Target, an LprI family lysozyme inhibitor from Kaistia: MLIWKSSAAAAILLALVTAAPASAQPAADAAATDPIDAELSRCLDSKDGESTAGMLVCLDAAYAAWDKELNTTYQALFKSLDSKSRGLLKRSQRQWVAFRDAERKFWQAPWTAGRGTLINVTLDQANVDLVKSRVLALRSYSNP

Starting design, a 70-residue minibinder: MNEMIIMQLKFLLRKAEVILRRMNKIEERMAEGDGEDEEEIEEEIKELMRKIEEFEEDYKALAKEIKRQQ

Co-folded model of the target and the binder:
């Protein structure tokens, strides 16, 4: 019997897998509904995504992809609107950008120090979700 | 349950799945006993031990975080 199977880590691993609620378990083969989500899943499932550092790299790439998608989605919506609605959208987007920047700054504040490394991964996921949710909202305005 | 705790648990479970998968692969290689078994297996075990150490630190930090929120 290999020594790591009898370690505290092995017992913890078994308990977590057997006791975790379905909502906390990773999706086995769930295809993301968006290609950007699919690429994030591929990255996290790759060898590069096995460490905390690698998870952060995967999430940073997903953020960049969603940010690029946000710009494309915003411009398409903007062009489809009348001039009054364009003005209101522009103001709305400017406030959203300010909010995003404030949130990212808050996540780098001292309250995050000394709480382990998974909080950083979680906040990086929150950063991805923030941009993704804005893309989805803007898309919905084009298809009411 | 707290959304931050749930997300940390999701990433911890992902690491647990990776560790278990690699443990099983190493055991299969050792049972076969052929190929470039010695050097490759030793390197795989070393890498796995580092992942287990990281997992233990992550687990301890998450447990502390859960206690802090109570």
């Amino acid at each position: 019997m290999l020594i790591w199977k009898s370690s505290a880590a092995a017992a913890i691993l078994l308990a977590l897998v057997t006791a975790a609620p379905a909502s906390a378990q990773p999706a086995a083969d769930a295809a993301a509904t968006d290609p950007i989500d699919a690429e994030l899943s591929r990255c996290l499932d790759s060898k590069d995504g096995e460490s905390t550092a690698g998870m952060l790299v995967c999430l940073d790439a997903a953020y960049a992809a969603w940010d690029k998608e946000l710009n494309t989605t915003y411009q398409a919506l903007f062009k489809s609107l009348d001039s009054k609605s364009r003005g209101l959208l522009k103001r709305s987007q400017r406030q959203w950008v300010a909010f995003r920047d404030a949130e990212r700054k808050f996540w780098q504040a001292p309250w995050t120090a000394g709480r382990g490394t998974l909080i950083n991964v979680t906040l990086d996921q929150a950063n991805v979700d923030l941009v993704k949710s804005r893309v989805l909202a803007l898309r919905s305005y084009s298809n009411p | 349950m707290n959304e931050m705790i749930i997300m940390q648990l999701k990433f911890l479970l992902r690491k647990a799945e990776v560790i278990l998968r690699r443990m099983n692969k190493i055991e299969e290689r050792m049972a076969e006993g052929d190929g470039e078994d010695e050097e490759e297996i030793e390197e795989e075990i070393k890498e796995l031990m580092r992942k287990i150490e990281e997992f233990e630190e992550d687990y301890k930090a998450l447990a502390k975080e859960i206690k802090r929120q109570q």

The binder's two helices meet a mostly helical site. The target offers a hydrophobic stretch from Trp4 to Val17, a polar region around Asp45, Glu50 and Thr52, and a largely nonpolar patch including Met55, Leu118 and Val121, with Arg115 nearby. All structures and outcomes here are model predictions, so experiments might show something different.

## Round 1: Lys51

Binder Lys51 forms a salt bridge with target Glu50. Is the binder predicted to bind worse than the starting design after Lys51 to Phe?

Prediction: No, it binds better. Phe51 rests against target Ser51, and binder Lys15 and Glu54 gain hydrogen bonds to target Thr117. The ring may seat this region better than a flexible charged chain. The mutation is kept.

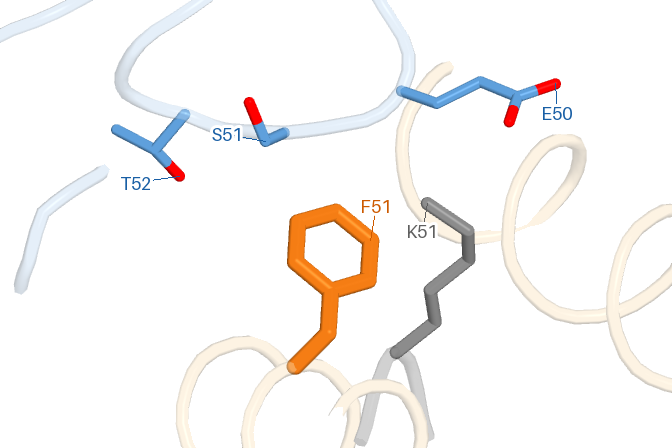
Lys51 to Phe, with the old side chain gray, the new one orange, and target Glu50, Ser51 and Thr52 blue. The close-ups each come from a single predicted structure, whose polar contacts are dashed; only those that persist from model to model count as bonds in the text.

## Round 2: Phe55

Binder Phe55 has no lasting target contact in the best design so far. Is Phe55 to His expected to weaken or strengthen the association?

Prediction: It weakens it. His55 only grazes target Leu13. A more polar ring probably suits these hydrophobic surroundings less well, and Phe55 stays.

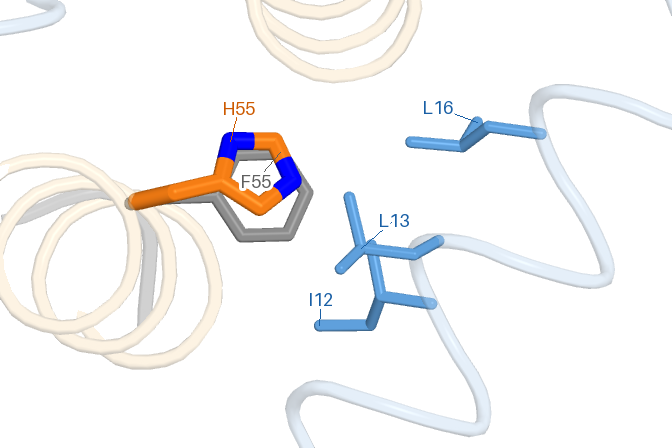
Phe55 to His, with target Ile12, Leu13 and Leu16.

## Round 3: Phe11

Binder Phe11 lies against target Leu59, Val121 and Gln125. Does Phe11 to Leu hurt or help predicted binding?

Prediction: It hurts greatly. Leu11 keeps Val121 and meets target Leu118 and Thr122, but loses Leu59 and Gln125. The patch seems to need phenylalanine's reach and shape as well as its hydrophobicity. Phe11 stays.

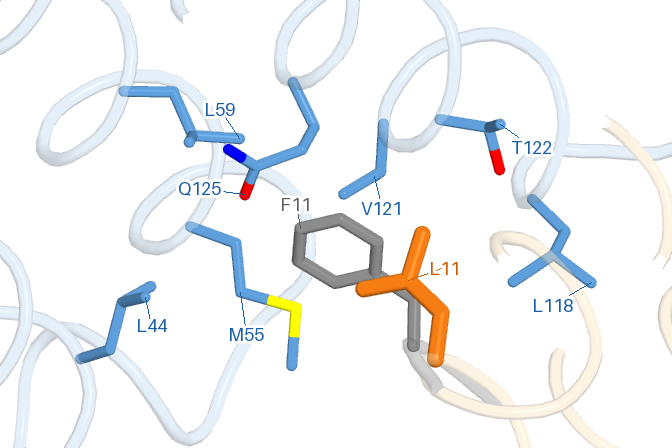
Phe11 to Leu, with target Leu59, Leu118, Val121, Thr122 and Gln125.

## Round 4: Phe11, Ile19 and Arg22

Binder Phe11 occupies that same patch, Ile19 has no stable contact, and Arg22 touches target Glu50 and hydrogen-bonds to its backbone. True or false: a variant with Phe11 to Tyr, Ile19 to Val and Arg22 to Tyr is expected to outperform the best design so far?

Prediction: False, it underperforms. The binder shifts, and Tyr11 touches target Leu44, Met55 and Val121 while hydrogen-bonding to Gln125. Tyr22 hydrogen-bonds to Glu50, and Val19 remains unengaged. Binder Arg14 and Glu54 lose hydrogen bonds to target Leu44 and Thr117, which may contribute. No single mutation can be blamed, and none is kept.

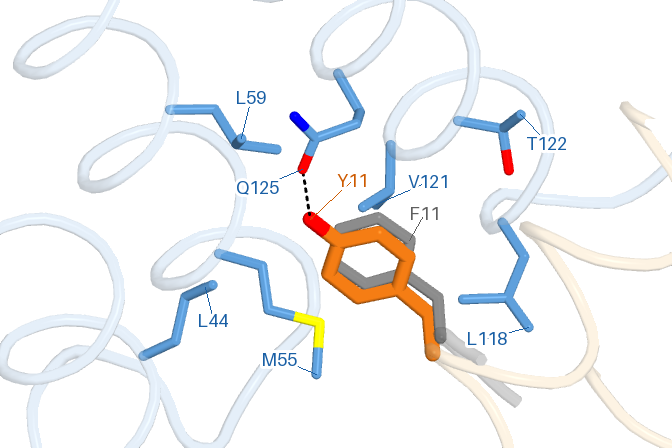
Phe11 to Tyr, with target Leu44, Met55, Val121 and Gln125.

## Round 5: Ala16, Arg21 and Arg68

Binder Ala16 has no regular partner, Arg21 forms a salt bridge with target Glu50, and Arg68 sits near the like charge of target Arg115. Where do Ala16 to Val, Arg21 to Tyr and Arg68 to Gln together place the variant relative to the best design so far?

Prediction: Behind it. Val16 reaches target Leu16, Tyr21 leans on Glu50, and Gln68 makes no lasting contact. Losing the salt bridge may outweigh the added packing and reduced repulsion, though the effects cannot be separated. All three are dropped.

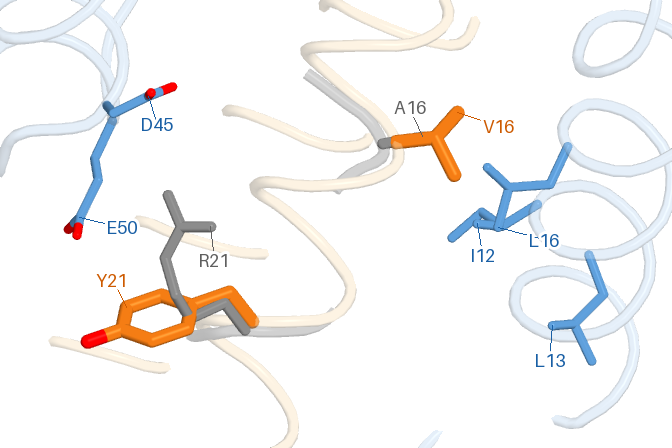
Ala16 to Val and Arg21 to Tyr, with target Leu13, Leu16, Asp45 and Glu50.

## Round 6: Phe11, Glu54 and Phe55

Binder Phe11 contacts target Leu59, Val121 and Gln125, Glu54 hydrogen-bonds to target Thr52 and Thr117, and Phe55 lacks a consistent partner. Is combining Phe11 to Tyr, Glu54 to Asp and Phe55 to Tyr predicted to harm binding?

Prediction: Yes, severely. The pose changes, with Tyr11 making the same contacts as in round 4, while neither Asp54 nor Tyr55 holds on to the target. Aspartate may be too short to reach the threonines, but its share of the loss is unknown. None is kept.

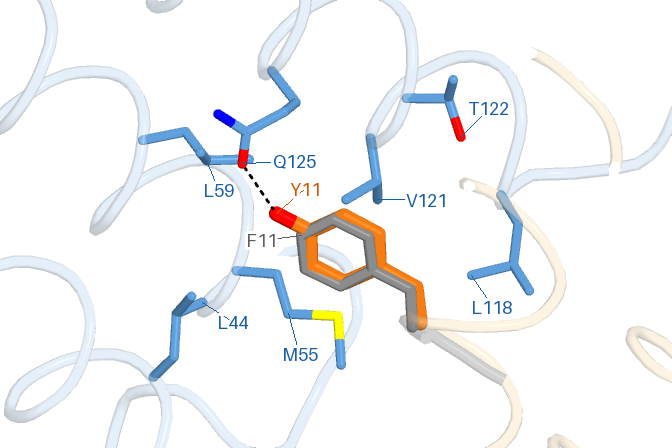
Phe11 to Tyr, with target Leu44, Met55, Leu59, Val121 and Gln125.

## Round 7: Arg22, Ile45 and Glu65

Binder Arg22 hydrogen-bonds to the backbone of target Glu50, Ile45 has no stable contact, and Glu65 pairs with target Arg115. Is predicted binding worse after Arg22 to Lys, Ile45 to Arg and Glu65 to Ile?

Prediction: Yes, it is worse. Lys22 forms a salt bridge with Glu50 but sits near the positive target Lys47. Arg45 just brushes target Ile3, as Ile65 does Arg115. The lost Arg115 salt bridge is one plausible cause among several, and the set is dropped.

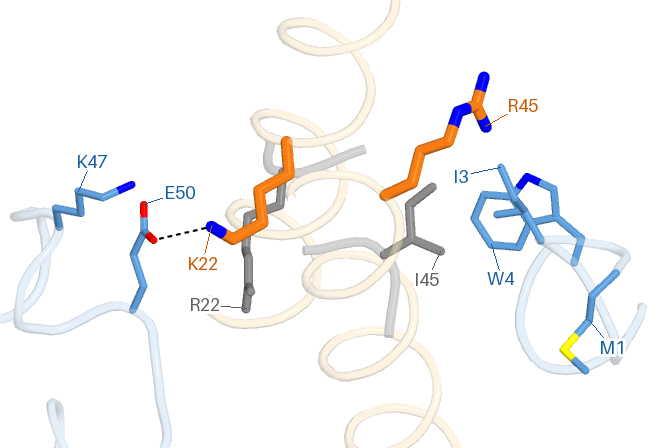
Arg22 to Lys and Ile45 to Arg, with target Ile3, Trp4, Lys47 and Glu50.

## Round 8: Lys15

Binder Lys15 hydrogen-bonds to target Thr52 and Thr117 and lies against Met55. Does Lys15 to Gln weaken or strengthen the modelled association?

Prediction: It weakens it sharply. The variant cannot be placed reliably on the target, so its contacts are unknown. Lysine's long chain and charged tip probably tie two parts of the site together in a way glutamine cannot. Lys15 stays.

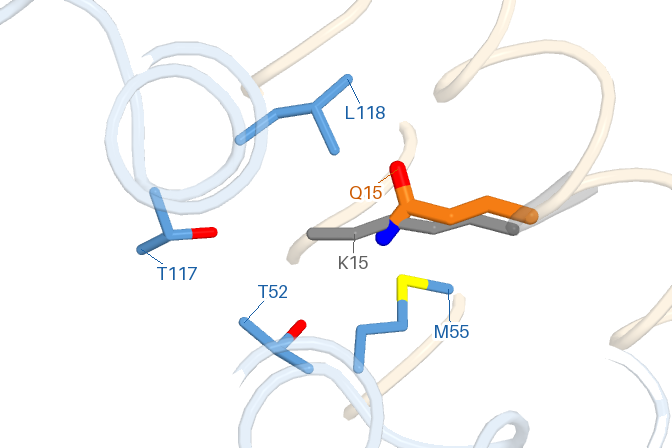
Lys15 to Gln, with target Thr52, Met55, Thr117 and Leu118.

## Round 9: Glu65

Binder Glu65 forms a salt bridge with target Arg115. Does Glu65 to Arg hurt or help computed binding?

Prediction: It hurts. Arg65 puts a positive charge beside Arg115, and binder Ala61 loses its contact with that residue. Attraction apparently gives way to repulsion, which fits the suspected value of this salt bridge in round 7. Glu65 stays.

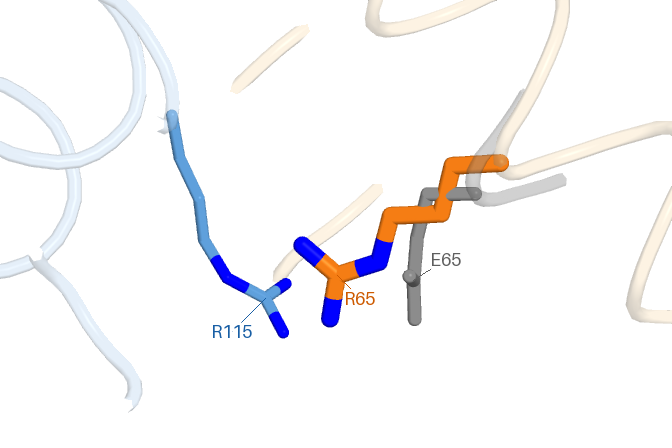
Glu65 to Arg, with target Arg115.

## Round 10: Met23

Binder Met23 rests on target Trp4. True or false: Met23 to Trp is predicted to beat the best design so far?

Prediction: False, it falls short. The binder moves, and Trp23 finds no lasting contact. A bulky, rigid ring may fit against Trp4 less readily than flexible methionine. Met23 stays.

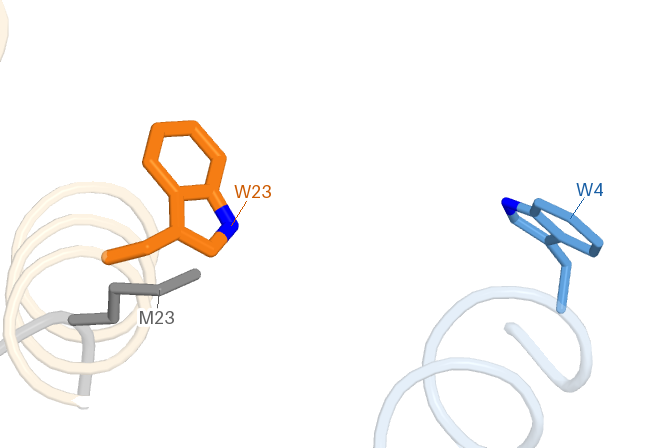
Met23 to Trp, with target Trp4.

## Round 11: Gln8, Val18 and Ala61

Binder Gln8 touches target Leu118 and Thr122, Val18 touches Glu50, and Ala61 touches Arg115. Where does a variant with Gln8 to Glu, Val18 to Ala and Ala61 to Asn stand against the best design so far?

Prediction: Ahead of it. In a shifted pose, Glu8 forms a salt bridge with target Arg115 and contacts Ile119. Ala18 sits against target Gly49 and Glu50, and Asn61 against Arg115 and Gly116. The new charge pair may help, but so may the other changes. All three are carried forward with Phe51.

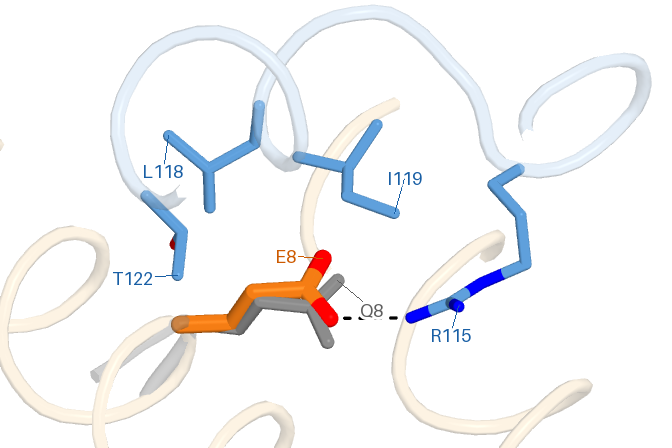
Gln8 to Glu, with target Arg115, Leu118, Ile119 and Thr122.

## Round 12: Leu20

Binder Leu20 now contacts target Ile12. Is Leu20 to Arg expected to harm binding?

Prediction: Yes, it is likely harmful. The pose moves, Arg20 has no regular partner, and binder Leu13 parts from target Leu16. A charge probably fits poorly along this hydrophobic stretch. Leu20 stays.

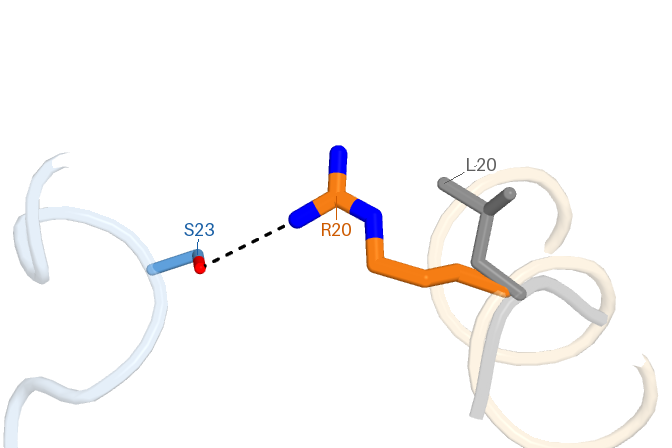
Leu20 to Arg, with the old binder overlaid on the new pose and target Ser23 drawn.

## Round 13: Met4

Binder Met4 lies against target Trp111 and Ile119. Is the binder predicted to bind worse after Met4 to Leu?

Prediction: No, it binds better. Leu4 keeps Trp111 and trades Ile119 for target Thr122, while binder Glu8 gains contact with target Leu118. The compact, branched chain may let this end of the helix settle more snugly. Leu4 joins the best design so far.

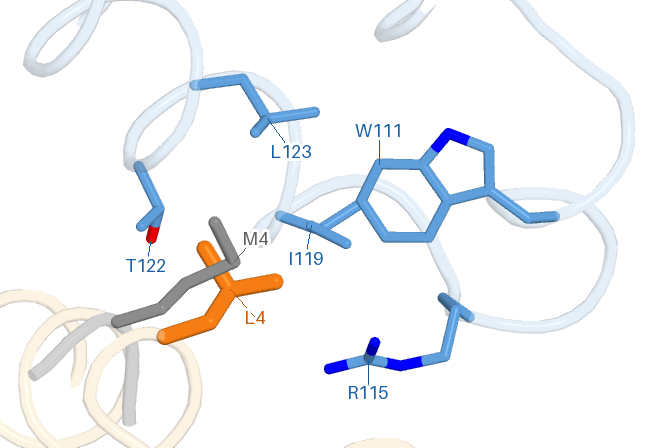
Met4 to Leu, with target Trp111, Ile119 and Thr122.

## Round 14: Lys64

Binder Lys64 makes no sustained contact with the target. Does Lys64 to Ala weaken or strengthen the predicted association?

Prediction: It does neither. Ala64 is equally unengaged, which probably explains the tie. Elsewhere, binder Glu27 loses its salt bridge with target Lys5 at no evident cost. The mutation is not kept.

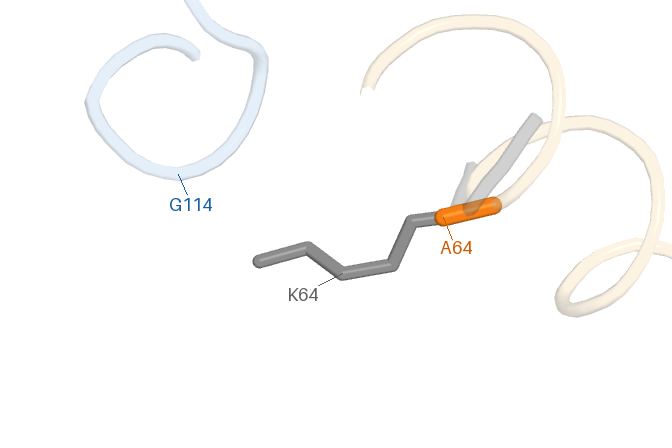
Lys64 to Ala, with target Gly114.

## Round 15: Glu8

Binder Glu8 pairs with target Arg115 and touches Leu118 and Ile119. Does Glu8 to Asp hurt or help modelled binding?

Prediction: It hurts. Asp8 keeps Ile119 and hydrogen-bonds to target Thr122, but loses Arg115 and Leu118. The charge is unchanged, so glutamate's extra reach seems to matter. Glu8 stays.

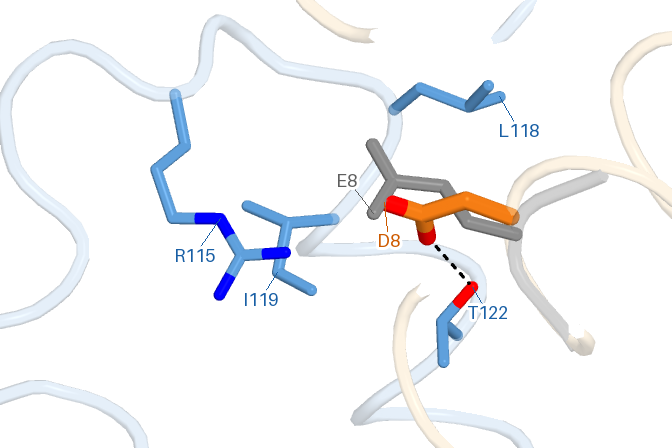
Glu8 to Asp, with target Arg115, Leu118, Ile119 and Thr122.

## Round 16: Lys25

Binder Lys25 has no consistent target partner. True or false: Lys25 to Glu is expected to outperform the best design so far?

Prediction: False, the two tie. Glu25 also lacks a partner, and although a few contacts change elsewhere, charge at this position appears to matter little. Lys25 stays.

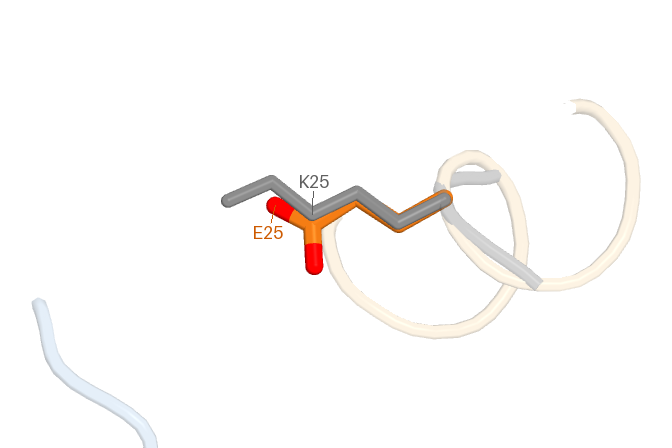
Lys25 to Glu, with no target residue near enough to draw.

## What does this target want from a binder?

The best design overall carries Met4 to Leu, Gln8 to Glu, Val18 to Ala, Lys51 to Phe and Ala61 to Asn. It is predicted to bind far better than the starting design, and its interface is modelled with confidence.

Final design: MNELIIMELKFLLRKAEAILRRMNKIEERMAEGDGEDEEEIEEEIKELMRFIEEFEEDYKNLAKEIKRQQ

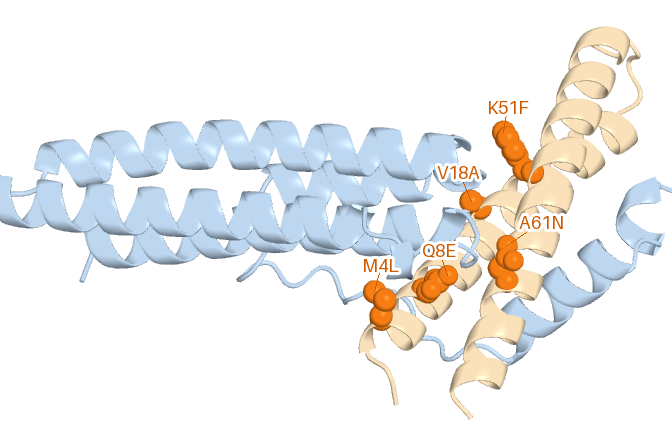
The whole final complex, with the target pale blue, the binder pale orange and the side chains that differ from the start as orange spheres.

At the center, the predictions favor phenylalanine at binder position 11, against target Met55, Val121 and Gln125, and lysine at 15, reaching target Thr52. Single mutations at these two positions cause large predicted losses.

Around target Arg115, they favor glutamate at binder positions 8 and 65, with enough length to form salt bridges. Hydrophobic side chains are preferred at several other spots: Leu4 against target Trp111, Phe51 against Ser51, Met23 against Trp4, and Leu20 and Phe55 along the stretch from Ile12 to Val17. Binder Ala18 and Asn61 fit this interface, though neither is tested alone, while positions 25 and 64 tolerate the changes tried.

The predictions argue against leucine at binder position 11, glutamine at 15, a shorter acid at 8, a positive charge at 65, a bulky ring at 23, and polar or charged groups facing the target's hydrophobic stretch.